The target is a DUF2653 family protein from Heyndrickxia.

Target sequence: METLKLSEQDLINAVCMYVADQHYAYPENVMAVLTYDDDTGYGADVELNGRDLDPLTEPKLIQAIRKYLEEAYSIDPFAVSIRLEIEDQDGMVAYVD

Starting nanobody, numbered sequentially along the chain: QVQLQESGGGLVQPGGSLRLSCAASGFTIRQSYLSWVRQAPGEGREWVSDIRGFSGKTYYADSVKGRFTIARDNVKNTLYLLMDSLKSDDTAVYYCARNFGIGRKVGGFVYWGQGTQVTVSS

This is the structural model for those sequences.
Amino acid sequence: METLKLSEQDLINAVCMYVADQHYAYPENVMAVLTYDDDTGYGADVELNGRDLDPLTEPKLIQAIRKYLEEAYSIDPFAVSIRLEIEDQDGMVAYVD
Amino acid sequence: QVQLQESGGGLVQPGGSLRLSCAASGFTIRQSYLSWVRQAPGEGREWVSDIRGFSGKTYYADSVKGRFTIARDNVKNTLYLLMDSLKSDDTAVYYCARNFGIGRKVGGFVYWGQGTQVTVSS
């Protein structure tokens, strides 16, 4: 399988869809900011209808990406590896192998 | 591509005012952490202000509270710093900078503009 690169917007969309599903809401009502911390790794700060929710931890961010790959790309989410990166030109991205 | 371009700097007398702008491209400023940071001659970089969250909560360094106002225009994807009651200590290059964390420390910023010079002289 060729490497797929998910853009920063792809990652934001994945988070919004994941959170919306968890709260029985629409993705367009979720706002997300991708985060990174040296101690806790990758994640996302999230709001639903203007209300702050618990942040996504890296395991949950990866879970959101796996669900997004299945729904948006028809990829078996357990047949791939996911690697998150912060790039000089492209922001936070994911490589899917 | 992520790009940040500051403008609006200049020479101003103490007590004067300036408005700085930072045009962002390659990402959406509402869905990111974007801050103003300054560097005075011969000094390290100092965080000044940021605006966060979808409601637009604002945060300021103690040194600028009550004098500076951060604002953002999500349609133009542009961050502003309105500076009033300027003092000689405000003389610096002002950068807009993007990070991926909540920290105010300069070391957490990943993307930087080229900066705009503000000079406050009597």
């Amino acid at each position: 399988m060729e490497t797929l690169k998910l853009s920063e917007q792809d990652l934001i969309n994945a988070v919004c869809m994941y959170v919306a599903d968890q709260h029985y809401a629409y993705p367009e009502n979720v706002m997300a900011v991708l985060t990174y911390d040296d101690d806790t790794g990758y994640g996302a700060d999230v709001e639903l209808n203007g209300r702050d929710l618990d942040p996504l931890t890296e395991p949950k961010l990866i879970q959101a990406i796996r669900k997004y790959l299945e729904e948006a790309y028809s990829i078996d989410p357990f047949a791939v590896s996911i690697r998150l990166e912060i790039e000089d030109q492209d922001g936070m991205v994911a490589y899917v192998d | 591509q992520v790009q940040l371009q500051e403008s609006g700097g200049g020479l101003v007398q103490p007590g004067g005012s300036l408005r700085l702008s930072c045009a962002a491209s390659g990402f959406t400023i509402r869905q990111s952490y974007l801050s103003w940071v300054r560097q005075a001659p011969g000094e390290g970089r100092e965080w000044v202000s940021d605006i966060r969250g979808f409601s637009g909560k604002t945060y300021y360094a103690d040194s600028v509270k009550g004098r500076f106002t951060i604002a953002r225009d999500n349609v133009k994807n542009t961050l502003y710093l309105l500076m009033d009651s300027l003092k000689s200590d405000d003389t610096a290059v002002y950068y807009c900078a993007r990070n991926f964390g909540i920290g105010r420390k300069v070391g957490g910023f990943v993307y930087w503009g080229q900066g705009t010079q503000v000079t406050v002289s009597s």

All structures and binding effects described here come from computation rather than measurement.

## Variant 1: R30T/Y111W

The R30T/Y111W variant is predicted to bind more weakly than the starting design. Binder Arg30, in CDR1, originally rests against target Met31. Binder Tyr111, in CDR3, lies along a target loop and hydrogen-bonds to the backbone of its Glu87 and Gly91. Threonine has less reach than arginine, and tryptophan replaces the phenol with a bulkier ring system. Either could be costly, but the variant cannot be placed reliably on the target, so its contacts are unknown.

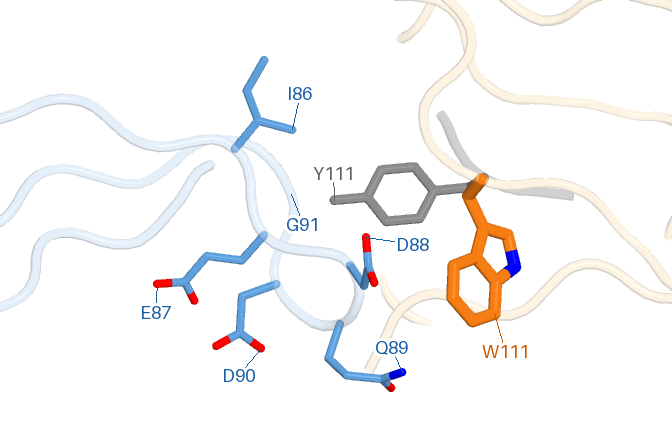
Y111W beside target residues Ile86 to Gly91, with the old side chain gray, the new one orange and the target blue. The close-ups each come from a single predicted structure, whose polar contacts are dashed; the text follows the consensus of the predictions, so the two can differ.

## Variant 2: Q31V/F54N

Q31V/F54N is predicted to be unfavorable for binding relative to the starting design. In CDR1, binder Gln31 leans on Ile12 of a target helix. In CDR2, Phe54 meets target Met31 and makes a backbone hydrogen bond with target Glu47. No dependable complex emerges for the variant. Both replacements are smaller and may give up packing, although their effects cannot be separated here.

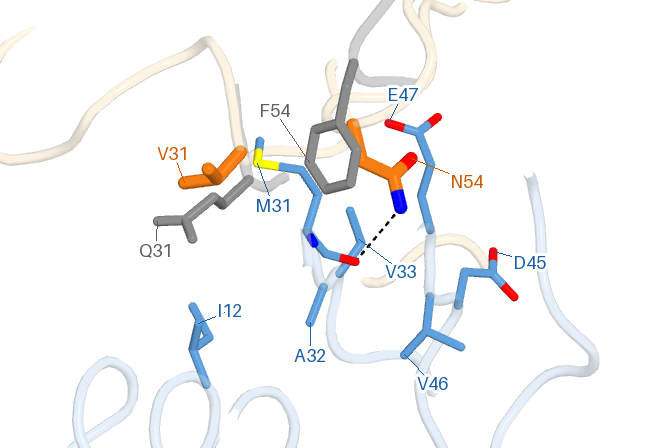
Q31V and F54N with target Ile12, Met31, Val33 and Glu47.

## Variant 3: R98N/Y111R

For R98N/Y111R, the prediction is reduced binding. Asparagine cannot keep the salt bridge from binder Arg98, in CDR3, to target Glu8, and arginine at 111 removes the ring that lies against the target loop. A positive charge might seem suited to that loop's Glu87 and Asp88, yet the variant finds no convincing binding position. Keeping the same net charge is evidently not enough.

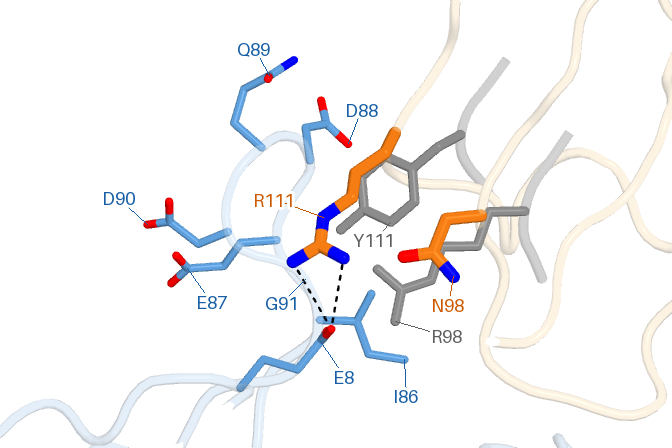
R98N and Y111R with target Glu8 and residues Ile86 to Gly91.

## Variant 4: Q31V

In predicted binding, the Q31V variant underperforms the starting design, still the best design so far. This isolates one substitution from variant 2 and shows that it is harmful alone, leaving the effect of F54N open. Valine looks like a natural partner for target Ile12, but its short, branched side chain may not reach where glutamine does. The modelled complex is too uncertain to confirm this.

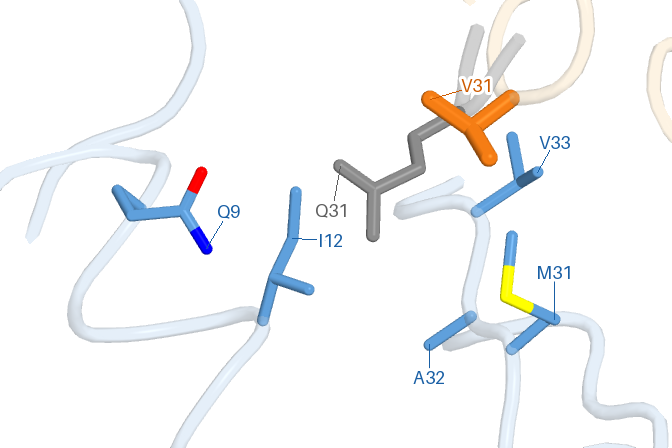
Q31V with target Gln9, Ile12 and Met31 to Val33.

## Variant 5: R98V

Were the binder to take on R98V, the expected result would be a loss of binding. Valine has neither the length nor the charge to pair with target Glu8, and the variant has no well-defined placement. Together with variant 3, this suggests that the salt bridge helps hold the binder in position.

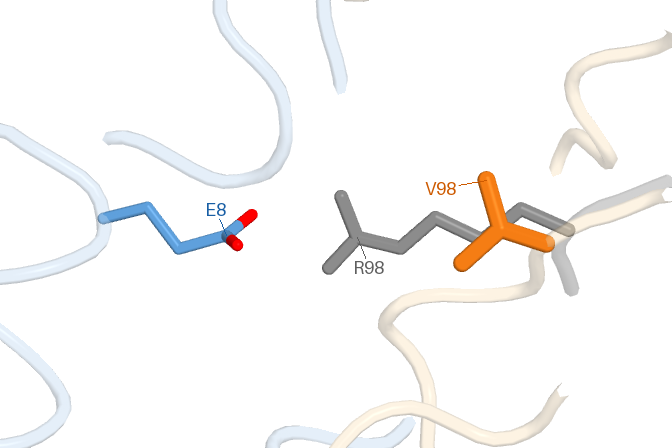
R98V, overlaid on the earlier design's pose, with target Glu8.

## Variant 6: Y33F

Carrying Y33F, the binder is impaired in predicted binding relative to the best design so far. Binder Tyr33, in CDR1, sits against the target strand residues Val33 and Asp45 and hydrogen-bonds to the latter. Phenylalanine keeps the ring and lacks only the hydroxyl, yet the binding geometry becomes uncertain. The likely lesson is that the hydrogen bond matters as well as the packing.

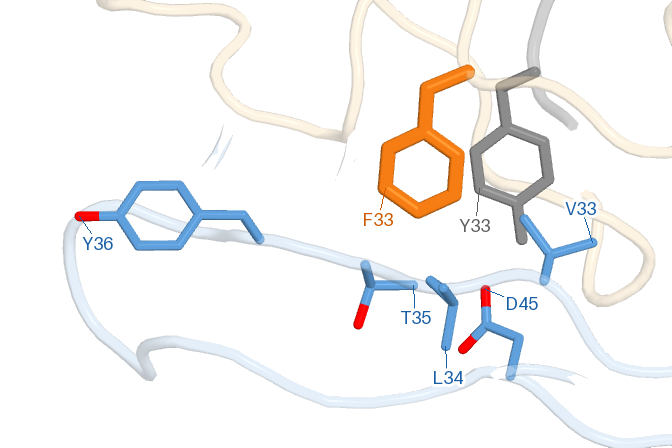
Y33F with target Val33 to Tyr36 and Asp45.

## Variant 7: Q31M/S55N

All told, the Q31M/S55N variant is computed to bind the target more weakly. Methionine offers roughly the length with which binder Gln31 reaches target Ile12, but lacks its amide. Asparagine enlarges binder Ser55, a CDR2 residue that only grazes target Glu47. With no trustworthy structure for the pair, neither substitution can be singled out.

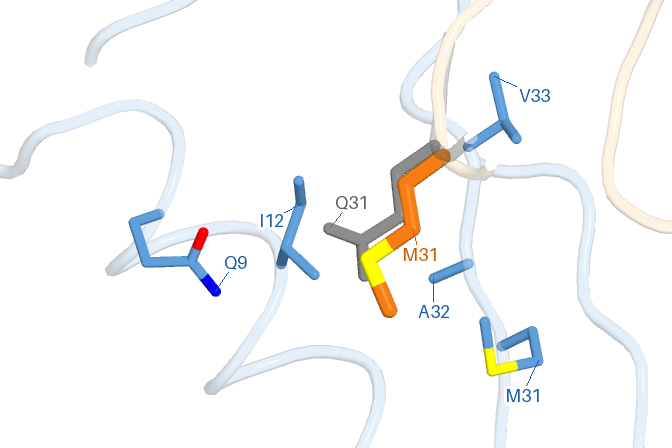
Q31M with target Gln9, Ile12 and Met31 to Val33.

## Variant 8: S32D

S32D is predicted to be unfavorable for binding. Binder Ser32, in CDR1, makes only glancing contact with target Val33, but with aspartate there the binder no longer settles clearly on the target. A larger, charged group may be hard to accommodate beside a hydrophobic side chain. A residue can contribute little contact and still be difficult to replace.

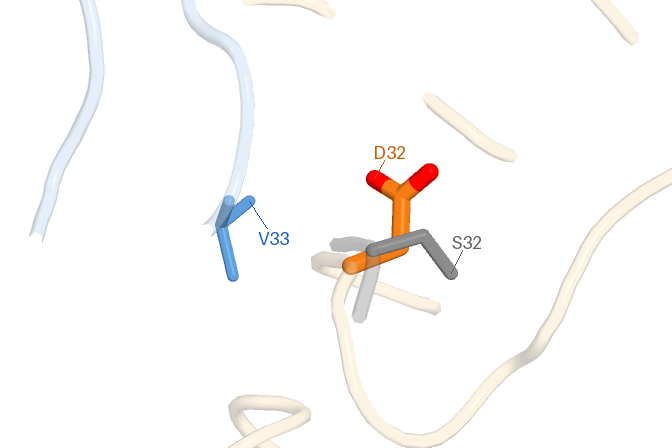
S32D, overlaid on the earlier design's pose, with target Val33.

## Variant 9: Y33E/F100L

The prediction for Y33E/F100L is reduced binding. Glutamate removes the ring of binder Tyr33 and would bring a negative charge toward target Asp45. Binder Phe100, in CDR3, nestles among target Thr35, Tyr36, Ile86, Gly91 and Met92, and its backbone hydrogen-bonds to that of Tyr36. Leucine may fill this site less well. Both explanations are plausible, but the variant yields no reliable complex to decide between them.

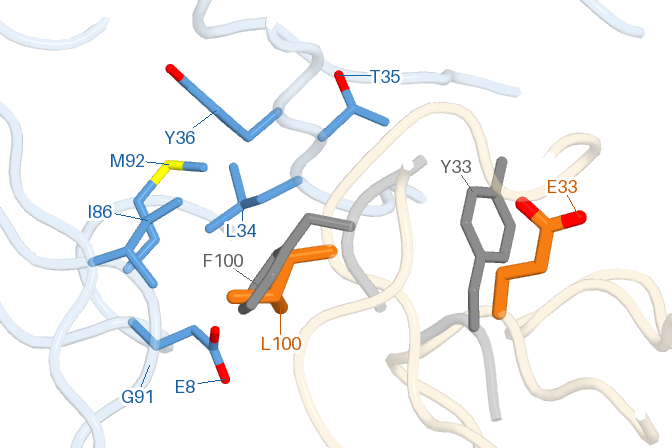
Y33E and F100L with target residues including Thr35, Tyr36, Ile86 and Met92.

## Variant 10: R30K/F54R

The R30K/F54R variant's modelled binding falls short of the best design so far, which remains the starting design. Binder Arg30 and Phe54 both touch target Met31 beforehand, and the contacts afterward are unresolved. Lysine preserves the charge at 30, whereas arginine at 54 puts a charged group where an aromatic ring meets methionine. That is the more drastic change chemically, though it is not tested alone.

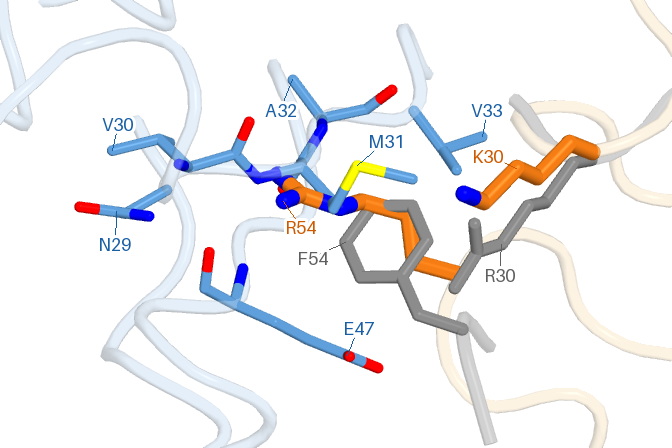
R30K and F54R, overlaid on the earlier design's pose, with target Asn29 to Val33 and Glu47.

## Variant 11: I102V

Were the binder to take on I102V, the predicted result would be a large improvement in binding. Binder Ile102, in CDR3, just brushes target Asp45, and valine, one carbon smaller, has no consistent target contact. The contacts therefore do not explain the gain. Trimming the side chain may ease crowding or help CDR3 adopt a suitable shape. I102V is carried forward in the new best design so far.

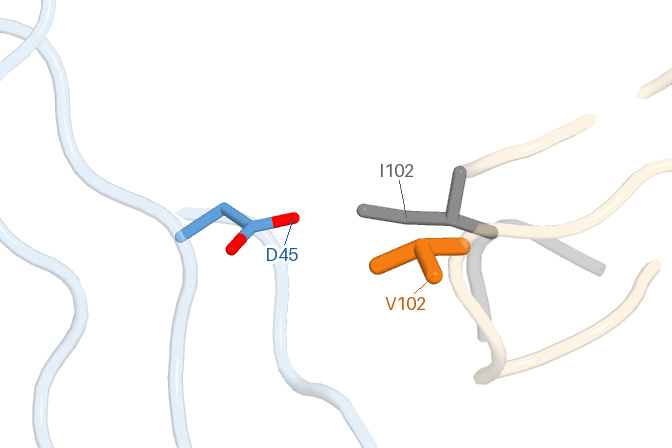
I102V with target Asp45.

## Variant 12: F100Y

Carrying F100Y, the binder is greatly impaired in predicted binding relative to the I102V design. Tyrosine keeps phenylalanine's packing and its backbone hydrogen bond with target Tyr36. It also gains contact with target Glu8, Leu34 and Gly91, and hydrogen-bonds to Glu8 and the backbone of Met92.

These richer contacts do not account for the loss. Burying a hydroxyl may cost more than its hydrogen bonds repay, or it may disturb the pairing of target Glu8 with binder Arg98.

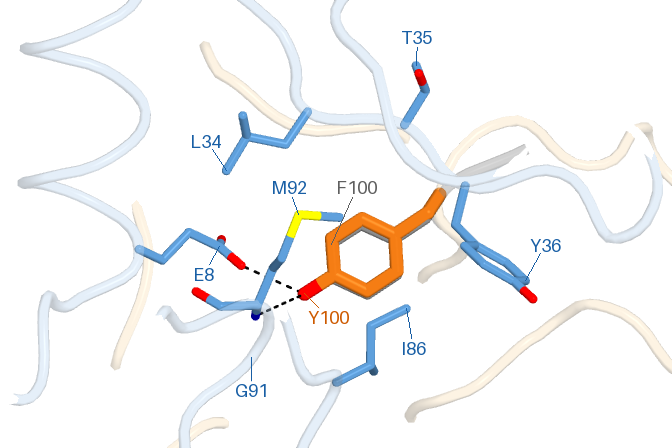
F100Y with target Glu8, Leu34 to Tyr36, Ile86, Gly91 and Met92.

## Variant 13: Y111F

The Y111F variant is predicted to bind more weakly than the best design so far. Phenylalanine still lies against target Asp88 and Gly91, and against Glu87 too, but tyrosine's hydrogen bonds to the backbone of Glu87 and Gly91 disappear. Since the ring stays in contact, the loss points to the hydroxyl as the group that secures this loop.

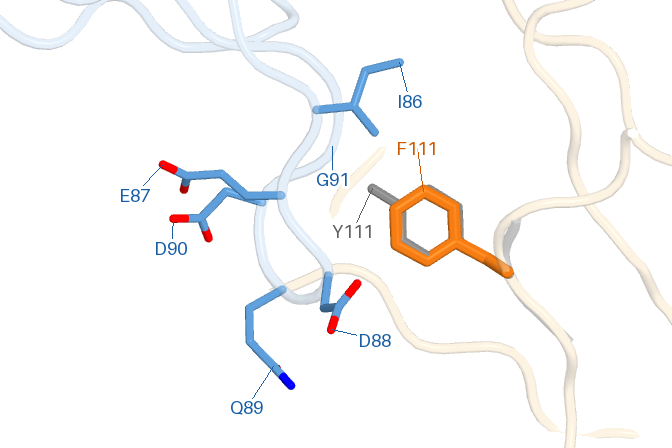
Y111F with target residues Ile86 to Gly91.

## Variant 14: F100V

F100V is computed to be strongly unfavorable for binding. Valine is probably too short to span the site that binder Phe100 fills between target Tyr36, Ile86 and Met92, and no clear bound arrangement emerges. With both tyrosine and valine faring badly, the site appears to select for size as well as nonpolar character.

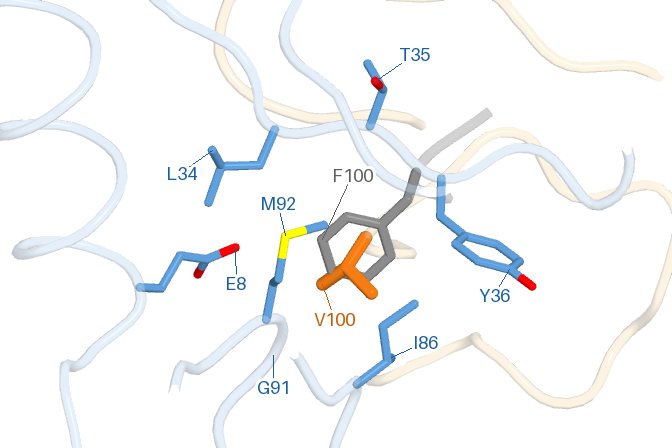
F100V with target residues including Thr35, Tyr36, Ile86 and Met92.

## Variant 15: S32A/V106I

For S32A/V106I, the prediction is enhanced binding over the I102V design. Binder Ala32 touches target Val33 as lightly as serine does, and position 106, in CDR3, has no lasting target contact before or after. The contacts thus offer no explanation. Alanine may suit its nonpolar neighbor, or isoleucine may support the binder's own loop, but neither can take the credit alone. Both substitutions are carried forward.

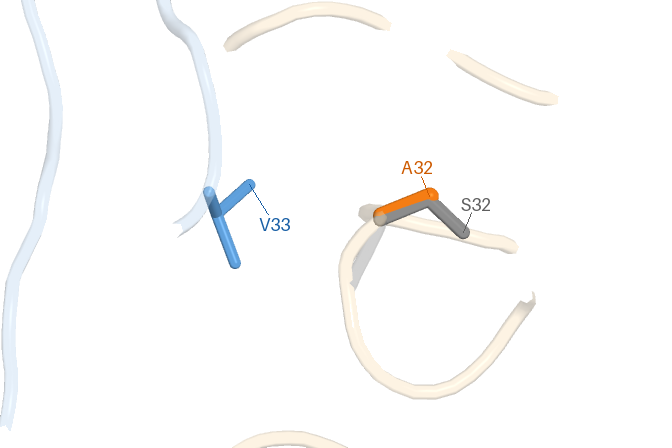
S32A with target Val33.

## Variant 16: A32K

The A32K variant's predicted binding falls far below that of the best design so far. A long, charged side chain replaces the methyl group that skims target Val33, and the binder's placement becomes uncertain. Aspartate is also unfavorable here, so the trouble is unlikely to be the sign of the charge. The position seems to need a small, neutral residue.

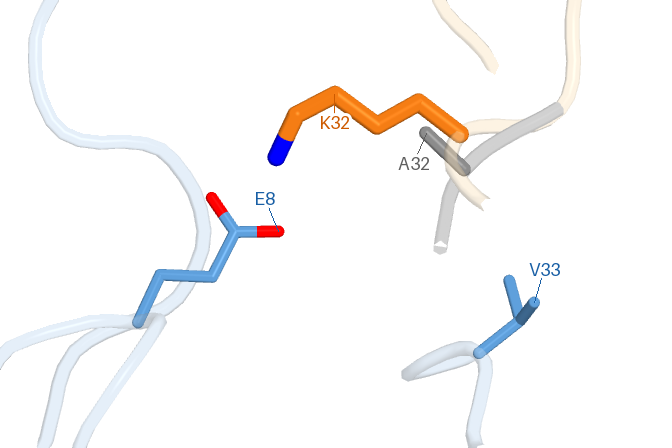
A32K with target Glu8 and Val33.

## Variant 17: V102P

Were the binder to take on V102P, the expected result would be an improvement in binding. In the best design so far, binder Val102 makes marginal contact with target Asp45, and proline does the same. The new interaction appears elsewhere, as binder Gln31 gains a hydrogen bond to target Gln9. Proline restricts the backbone and may favor a CDR3 shape that seats the whole binder better. The substitution is kept.

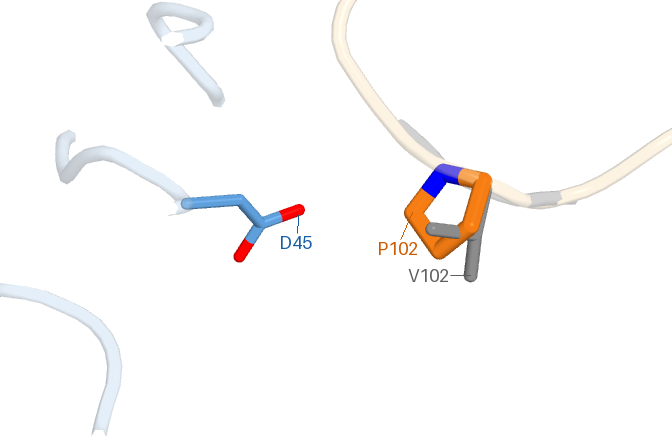
V102P with target Asp45.

## What the target wants from a binder

The best design overall carries S32A/I102P/V106I and is predicted to bind far better than the start, with a confidently modelled interface.

Final sequence: QVQLQESGGGLVQPGGSLRLSCAASGFTIRQAYLSWVRQAPGEGREWVSDIRGFSGKTYYADSVKGRFTIARDNVKNTLYLLMDSLKSDDTAVYYCARNFGPGRKIGGFVYWGQGTQVTVSS

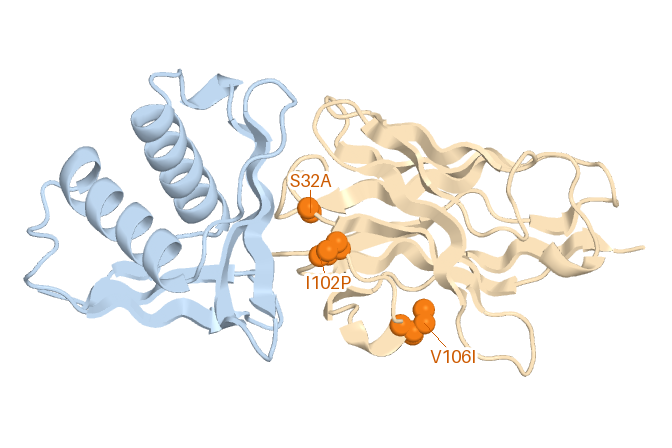
The whole final complex, with the target pale blue, the binder pale orange and the side chains that differ from the start as orange spheres.

The predictions favor keeping the main CDR3 contacts. Position 100 prefers phenylalanine, whose nonpolar ring fits among target Thr35, Tyr36, Ile86, Gly91 and Met92. Arg98 supplies a long, positive partner for target Glu8, and Tyr111 offers both a ring and a hydroxyl to the target loop from Glu87 to Gly91.

In CDR1, they favor tyrosine at 33 for its hydrogen bond to target Asp45, and glutamine at 31 to reach target Gln9 and Ile12. Binder Phe54 retains its backbone hydrogen bond with target Glu47, although its side chain is never varied alone. The framework residues Gln1 and Val2 meet target Gln89 and remain untested.

The predicted gains come from positions with little or no target contact: valine or, better, proline at 102, and alanine at 32 together with isoleucine at 106. The predictions argue against charged residues at 32, valine at 31 or 98, removing the hydroxyl at 33 or 111, and either shrinking Phe100 or adding a hydroxyl to it.